Reading the interface of a minibinder against a DoxX family membrane protein

The starting design is a 71-residue minibinder that lays two helices across a largely hydrophobic patch of its target, a DoxX family membrane protein from Actinomadura. Nothing here rests on measurement: every structure and every effect on binding is predicted.

Target: MRFLARAHQMPARLVVGAFILNSGLSKLKGDQGTADYIHGTAKTAYPFLASQDPQKFTRTLGTAEVALGGALMAPFVPTVLAGAGLTAFAGGLTGLYLRLPGMREKGSIRPSQDGVPLAKDTWLMGLGATLVLEEVARSREGGRGRRGHRRCR

Starting design: PVVVKMQMEQVAETLETAVEVLEAELEALEKFVKKNGSKKEQREAKREVREIKRVTRRTLQIFELILQWLW

This is the structural model for those sequences.
């Protein structure tokens, strides 16, 4: 029986969690201009957000980021849950990257110069997926680190 | 470059604070299991707490060392 996340998972969870937590705190402390920017960017990619108040949307997003960052950093949060949350968060950001104009080269998934920072969110999705898959492989008893989707090229 | 450096410093402060809170919670978990758990659970909790504390401190130390090189 394990009470806590595995120690080798913690460096990634701590660093990524700290970055996400600080991003969320910045959104909660932001002024109206910051909220307008964040909401405007989000509604361009996800038009159903256009009816939401910019400050309310931004504060909701910031709160979710603080919660996710805290969950990642807390070792008593199961890694599968923290990883799933990170993957979902990164998926939304990847969707933002794919839908915003000017973020990709014409007709391609390759990032433009303006899109490089947002395209890096796919690294978070990879990390979240790795955390989830590791825990799923371990729970199957035969997942001693090299089975399942382990890369054996 | 100044904005990235300030963001990294903010992350370091967040990490330092979180490490302090985490170490306190880990000690509380170990104390709770020592009082209420089986001998097997006590040994497992002690081992897990030790492992997490070590890795947590190492993570903070490495992050802060990198920041010192950037200054």
């Amino acid at each position: 029986m394990r009470f806590l996340a595995r120690a080798h998972q913690m460096p990634a969870r701590l660093v990524v969690g700290a970055f996400i937590l600080n991003s969320g705190l910045s959104k909660l402390k932001g002024d109206q201009g910051t909220a307008d920017y964040i909401h405007g960017t989000a509604k361009t990619a996800y038009p159903f957000l256009a009816s939401q108040d910019p400050q309310k949307f931004t504060r909701t997003l910031g709160t979710a980021e603080v919660a996710l960052g805290g969950a990642l950093m807390a070792p008593f949060v199961p890694t599968v849950l923290a990883g799933a949350g990170l993957t979902a968060f990164a998926g939304g950001l990847t969707g933002l990257y794919l839908r915003l104009p000017g973020m990709r080269e014409k007709g391609s998934i390759r990032p433009s110069q303006d899109g490089v920072p947002l395209a890096k969110d796919t690294w978070l999705m990879g990390l979240g997926a790795t955390l989830v898959l590791e825990e799923v492989a371990r729970s199957r008893e035969g997942g001693r680190g090299r089975r399942g989707h382990r890369r054996c090229r | 470059p100044v904005v990235v450096k300030m963001q990294m410093e903010q992350v370091a402060e967040t990490l330092e604070t979180a490490v302090e809170v985490l170490e306190a919670e880990l000690e509380a978990l170990e104390k709770f299991v020592k009082k209420n758990g089986s001998k097997k659970e006590q040994r497992e909790a002690k081992r897990e707490v030790r492992e997490i504390k070590r890795v947590t401190r190492r993570t903070l130390q490495i992050f802060e060392l990198i920041l010192q090189w950037l200054w």

The binder's first helix runs from target Ala18, Phe19 and Asn22, past target Pro75, to the target's N-terminal loop. The second returns from that loop along target Ala7, Pro11 and Leu14. Each trial alters the best design so far, called the parent. Residues belong to the binder unless marked as the target's.

Trial 1 makes T56S in the second helix, where Thr56 rests against target Leu14. Here is the takeaway for T56S: predicted binding improves, and the change is kept. Ser56 only grazes target Met10 and Leu14, while contacts shift around the target's N-terminal loop. Losing a methyl group may let the helices settle differently.

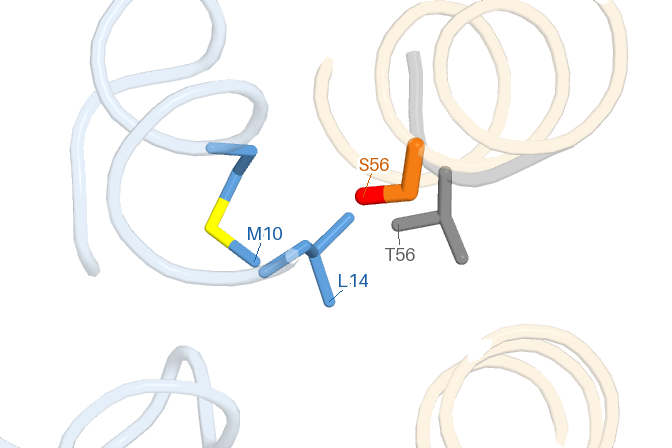
T56S beside target Met10 and Leu14, with the old side chain gray, the new one orange and target residues blue. In every panel, a dashed line is a polar contact in that particular model; the text follows the consensus of the predictions, so the two can differ.

Trial 2, S56K+F63V, replaces that serine and Phe63, which in this parent touches target Val15. If the pair goes ahead, the parent is predicted to be the better binder by far, so it stays. No reliable pose emerges. A charge near hydrophobic surface, the lost aromatic ring, or both could be responsible.

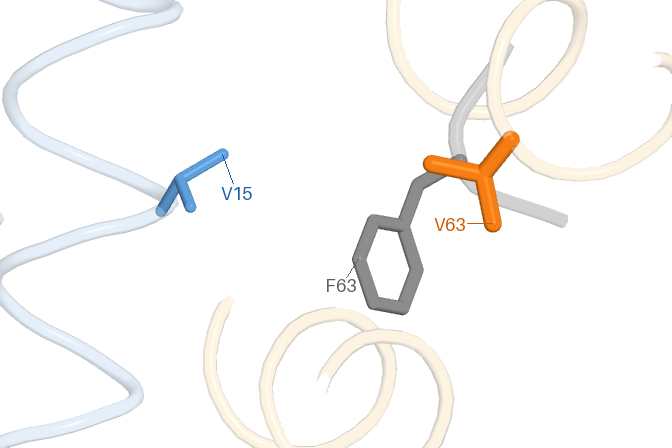
F63V beside target Val15.

Trial 3, V33E+F63V, pairs the same shortening of Phe63 with a change at Val33, which touches target Met1. This yields a binder expected to grip less firmly than the parent, and it is dropped. Glu33 still meets target Met1, but Val63 makes no lasting contact. Both trials suggest that valine is too short here, though neither isolates it.

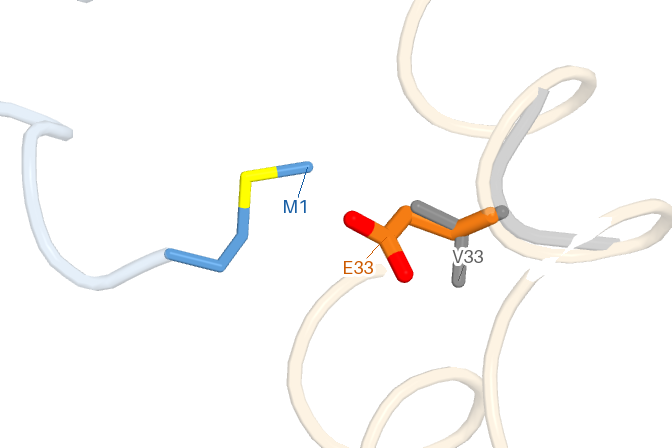
V33E beside target Met1.

Trial 4 is E25Q+V55L. Glu25 brushes target Phe76, and Val55 sits on target Ala7 and Pro11. The takeaway is that predicted binding holds steady, so the parent stays. Gln25 leans more fully on target Phe76, while Leu55 trades target Pro11 for target His8. The changes may each be neutral, or they may cancel.

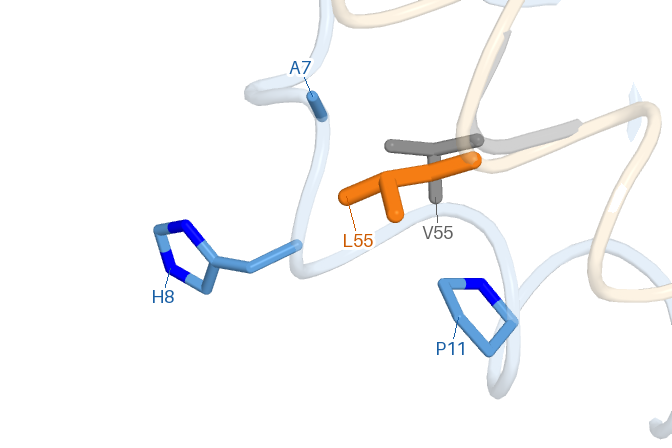
V55L among target Ala7, His8 and Pro11.

Trial 5 is A28K+I52V. Ala28 has no stable contact, whereas Ile52 meets target Leu4, Ala7 and Met10. With these changes, the parent is predicted to be outperformed, and both carry forward. Lys28 stays off the target, while Val52 keeps the isoleucine's partners and adds target Pro75. Val33 and Glu41 also regain target Phe3. The smaller branched side chain plausibly seats better, although Lys28 could contribute indirectly.

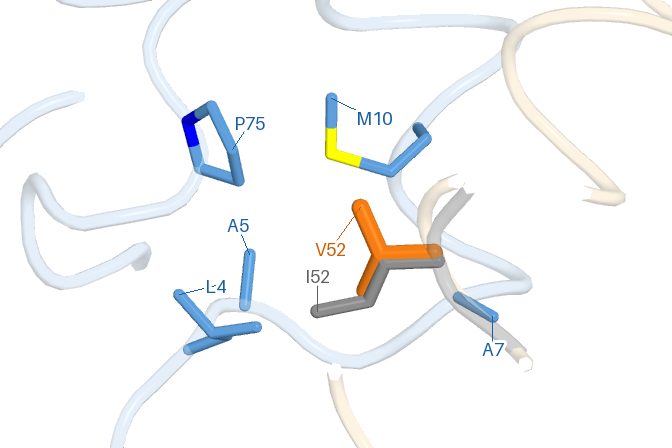
I52V among target Leu4, Ala5, Ala7, Met10 and Pro75.

Trial 6 is L15M+V49S. Leu15 lies against target Leu14, Val15 and Ala18, and Val49 just reaches target Leu4. The resulting binder is modelled to grip about as firmly as the parent and is not adopted. Both new residues keep the old contacts, suggesting that flexible, nonpolar methionine can stand in for this leucine.

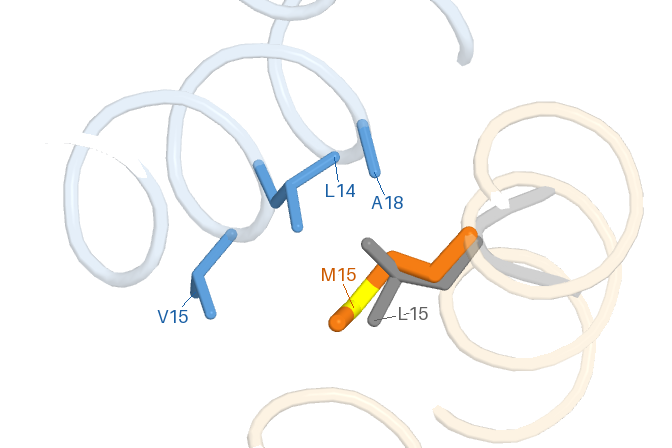
L15M against target Leu14, Val15 and Ala18.

Trial 7, E51K, reverses the charge of Glu51, which only skims target Ala7 in the parent. The takeaway for E51K is that predicted binding deteriorates sharply, so Glu51 stays. Lys51 skims the same alanine, but the first helix loses packing against target Phe3 and Leu4. Glu51 forms a salt bridge with target Arg2 in the starting design, so a lysine may repel that arginine and disturb the loop.

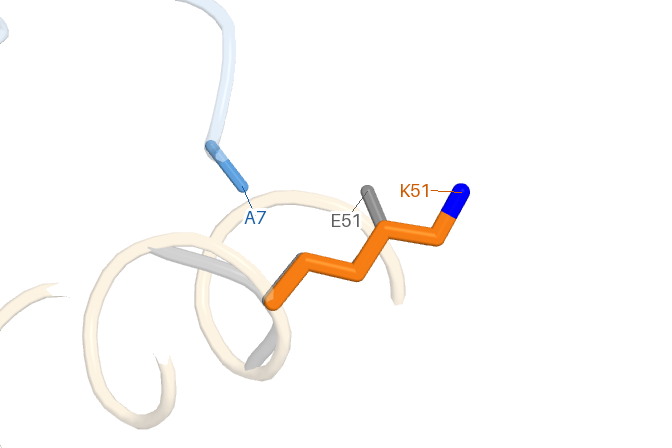
E51K beside target Ala7.

Trial 8 is L29R+E48Q. Leu29 contacts target Leu4, while Glu48 lies along target Arg2, Phe3 and Leu4, hydrogen bonding to the backbone of the last two. If both go in, the parent is expected to bind better, and it is retained. Arg29 turns to target Phe76, and Gln48 bonds to the backbone of target Met1 instead. An amide probably cannot replace a carboxylate as an acceptor for neighboring backbone NH groups, but losing the leucine may also matter.

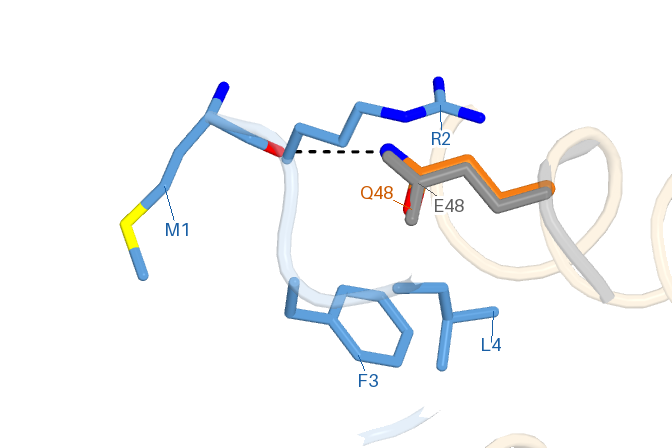
E48Q beside target Met1, Arg2, Phe3 and Leu4.

Trial 9, L26R+E48A, changes that same glutamate and Leu26, which touches target Leu4 and Pro75. This yields a binder predicted to grip far less firmly, and it is discarded. Its placement is uncertain. Alanine has no side-chain hydrogen bonds to offer, and arginine brings charge to a nonpolar contact, so either could hurt.

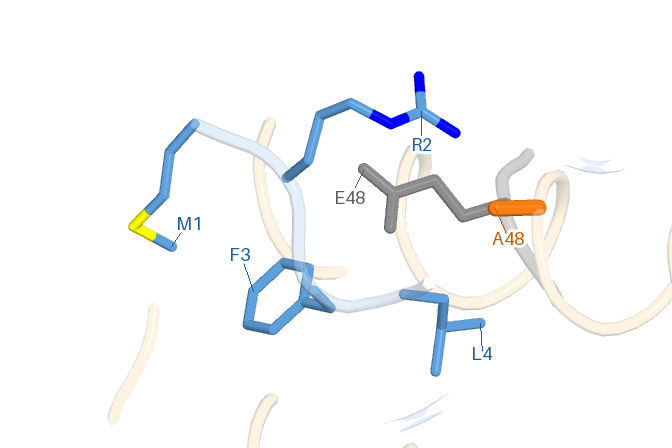
E48A laid onto the parent's pose, beside target Met1 through Leu4.

Trial 10, V11I+E48L, again replaces Glu48, along with Val11, which rests on target Phe19. The takeaway is a large loss of predicted binding, with no dependable pose, and neither change is kept. Leucine offers bulk but cannot accept the loop's hydrogen bonds. Every replacement points to a need for Glu48, although each comes with a second change.

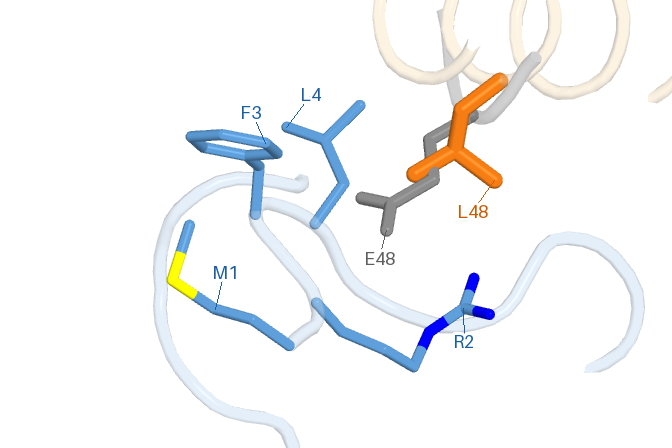
E48L overlaid on the parent's pose, near target Met1 through Leu4.

Trial 11 is L15D+L22I. Leu15 covers target Leu14, Val15 and Ala18, and Leu22 meets target Pro75. Should these go ahead, the parent is predicted to bind far better, so it stands. The variant finds no convincing pose. Burying a charged aspartate is the likelier cost, though isoleucine's different branching may add to it.

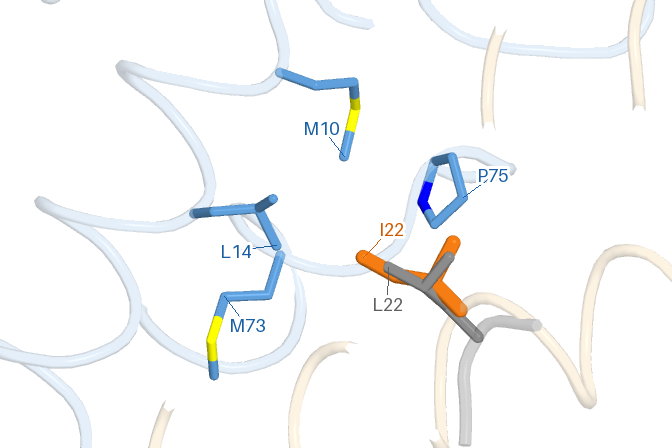
L22I laid onto the parent's pose, with target Met10, Leu14, Met73 and Pro75.

Trial 12 is T14I+E44R. Thr14 touches target Ala18 and hydrogen bonds to target Asn22, while Glu44 grazes target Met1 and Phe3. The pair yields a binder predicted to grip more firmly, and it becomes the parent. Ile14 gives up the hydrogen bond but nestles among target Ala18, Leu21, Asn22 and Met73. Arg44 presses against target Met1 and Phe3, bonding to the former's backbone, and Glu48 gains a salt bridge to target Arg2. The benefit could come from either end of the interface.

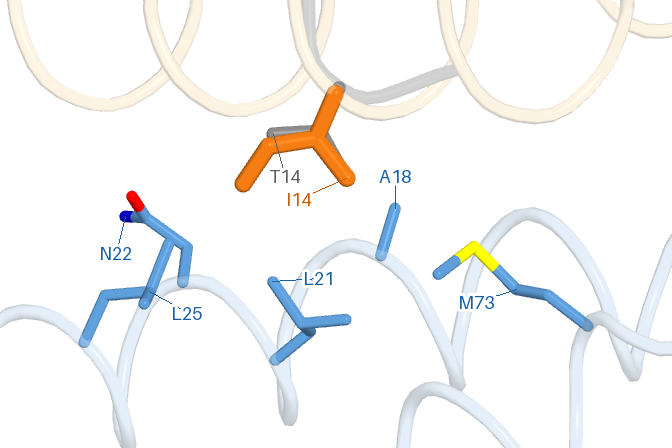
T14I among target Ala18, Leu21, Asn22, Leu25 and Met73.

Trial 13 is L29M+F32W. Leu29 now touches target Leu4 and Phe76, while Phe32 has no persistent contact. The takeaway is that computed binding holds steady, and the parent continues. Met29 keeps those partners and adds target Phe3, and Trp32 remains off the interface. An extra contact evidently need not bring a gain.

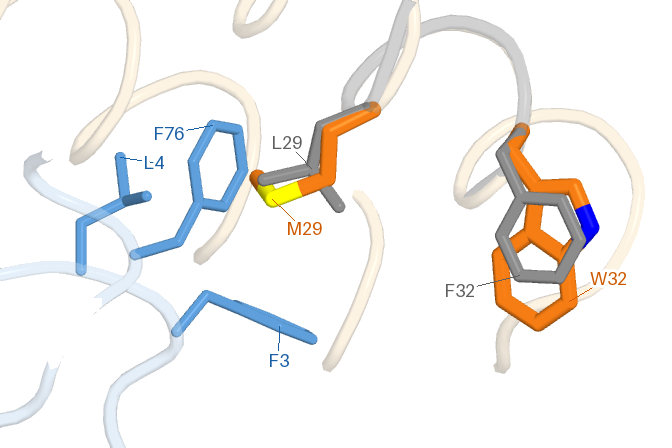
L29M+F32W with target Phe3, Leu4 and Phe76.

Trial 14, T59W, enlarges Thr59, which sits against target Pro11 and Leu14. If T59W goes ahead, the parent is expected to be much the better binder, so threonine stays. No trustworthy pose results. The binder and target helices probably approach too closely here to admit an indole ring.

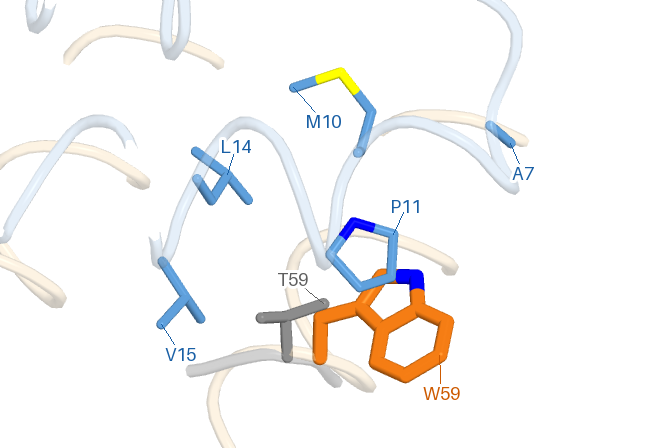
T59W laid onto the parent's pose, among target Ala7, Met10, Pro11, Leu14 and Val15.

Trial 15 makes L15M alone, with Leu15 now touching target Leu14 and Ala18. It yields a binder predicted to grip about as firmly, and leucine is retained. Met15 contacts target Val15 and Ala18, while the first helix loses its packing against target Phe76. As in trial 6, either nonpolar side chain seems to serve.

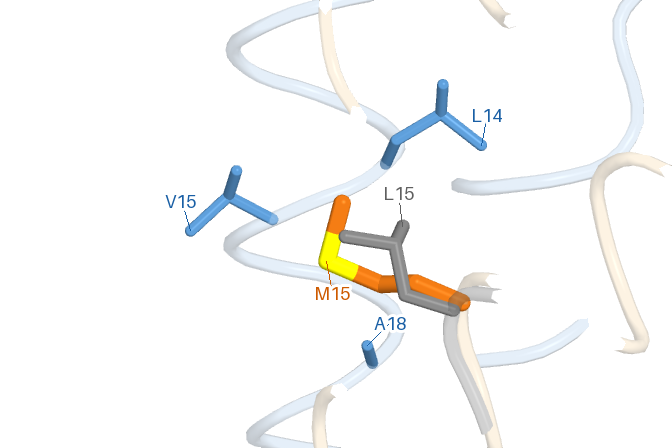
L15M beside target Leu14, Val15 and Ala18.

Trial 16, F63Y, adds a hydroxyl to Phe63, which now rests on target Phe19. The takeaway for F63Y is that predicted binding is essentially unchanged, and the parent stays. Tyr63 only brushes target Phe19, and Met8 loses its contact there, so close packing at this edge may be dispensable.

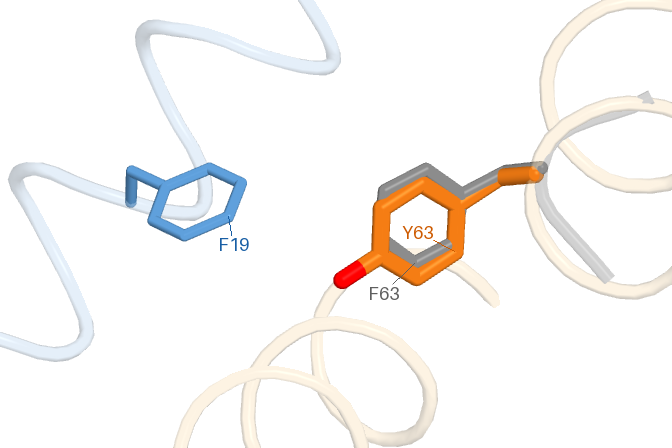
F63Y beside target Phe19.

Trial 17 is L26M+E41L. Leu26 spans target Leu4, Pro75 and Phe76, and Glu41 touches target Phe3. If both are made, the parent is predicted to bind far better, and it remains in place. No clear pose emerges, and the parent's contacts do not explain so large a loss, since both new residues could pack against nonpolar surface.

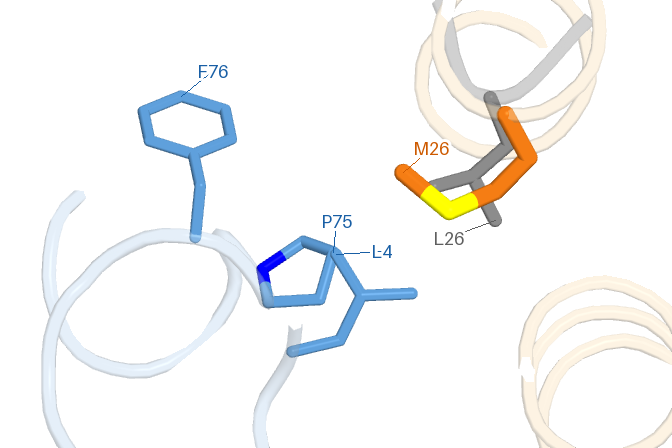
L26M overlaid on the parent's pose, with target Leu4, Pro75 and Phe76.

Trial 18, E41I+V52A, changes Glu41 again and trims Val52, which sits among target Leu4, Ala7, Met10 and Pro75. This yields a binder expected to grip far less firmly, with no settled pose, and it is dropped. Alanine may leave a cavity, but the loss of Glu41, shared with trial 17, is also a candidate.

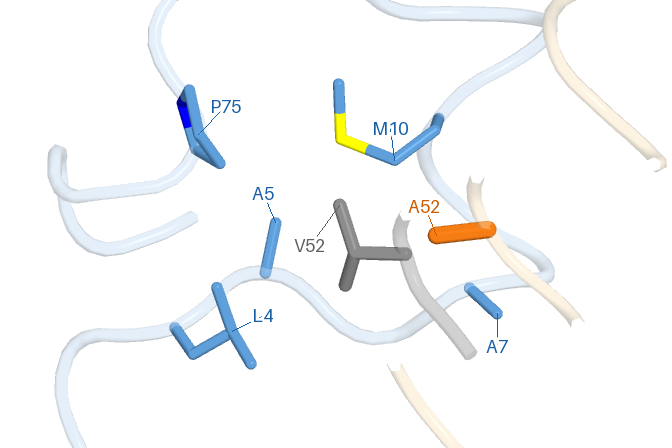
V52A laid onto the parent's pose, among target Leu4, Ala5, Ala7, Met10 and Pro75.

Trial 19 is L22Q+R44Q. Leu22 touches target Pro75, while Arg44 contacts target Met1 and Phe3 and bonds to the former's backbone. The takeaway is that predicted binding holds steady, so neither is adopted. Gln22 still meets target Pro75, and Gln44 preserves the backbone bond, although Glu48 loses its salt bridge. A positive charge at position 44 therefore seems unnecessary.

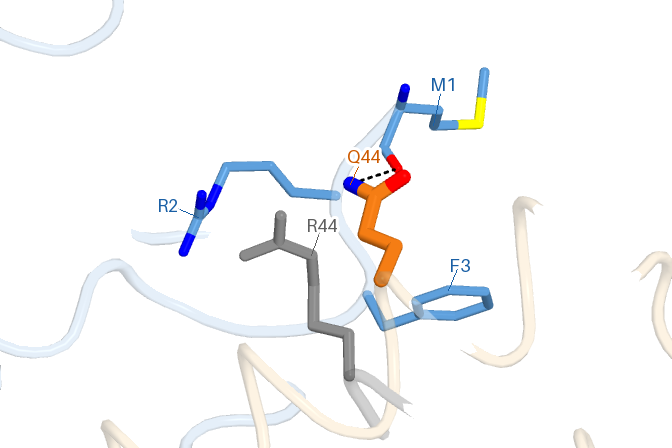
R44Q beside target Met1, Arg2 and Phe3.

The best design overall comes from trial 12 and carries T14I+A28K+E44R+I52V+T56S. It is predicted to bind far better than the starting design, and its interface is modelled with confidence.

Final design: PVVVKMQMEQVAEILETAVEVLEAELEKLEKFVKKNGSKKEQRRAKREVREVKRVSRRTLQIFELILQWLW

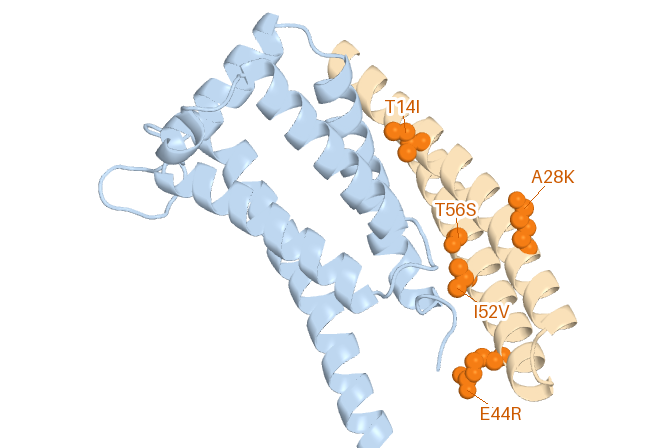
The final complex, with the target pale blue, the binder pale orange and side chains that differ from the start as orange spheres.

The predictions favor a binder that combines hydrophobic packing with a polar hold on the target's N-terminal loop. That hold centers on Glu48, accepting backbone hydrogen bonds from target Phe3 and Leu4, with arginine or glutamine at position 44 reaching target Met1. Glutamate is strongly preferred to lysine at 51, and keeping Glu41 looks prudent.

For packing, they favor isoleucine at 14 against target Ala18, Leu21 and Met73, leucine or methionine at 15 and 29, and leucine at 26 between target Leu4 and Pro75. Facing the target helix from Ala7 to Leu14, compact side chains fare best: valine at 52, serine at 56 and threonine at 59. Either phenylalanine or tyrosine serves at 63.

The predictions disfavor charge at 15, 26, 29 or 56, a bulky ring at 59, alanine at 52, valine at 63 and replacement of Glu48. Many of these preferences rest on paired changes, so they are less certain than those at 51, 56 and 59, where a single change shifts predicted binding.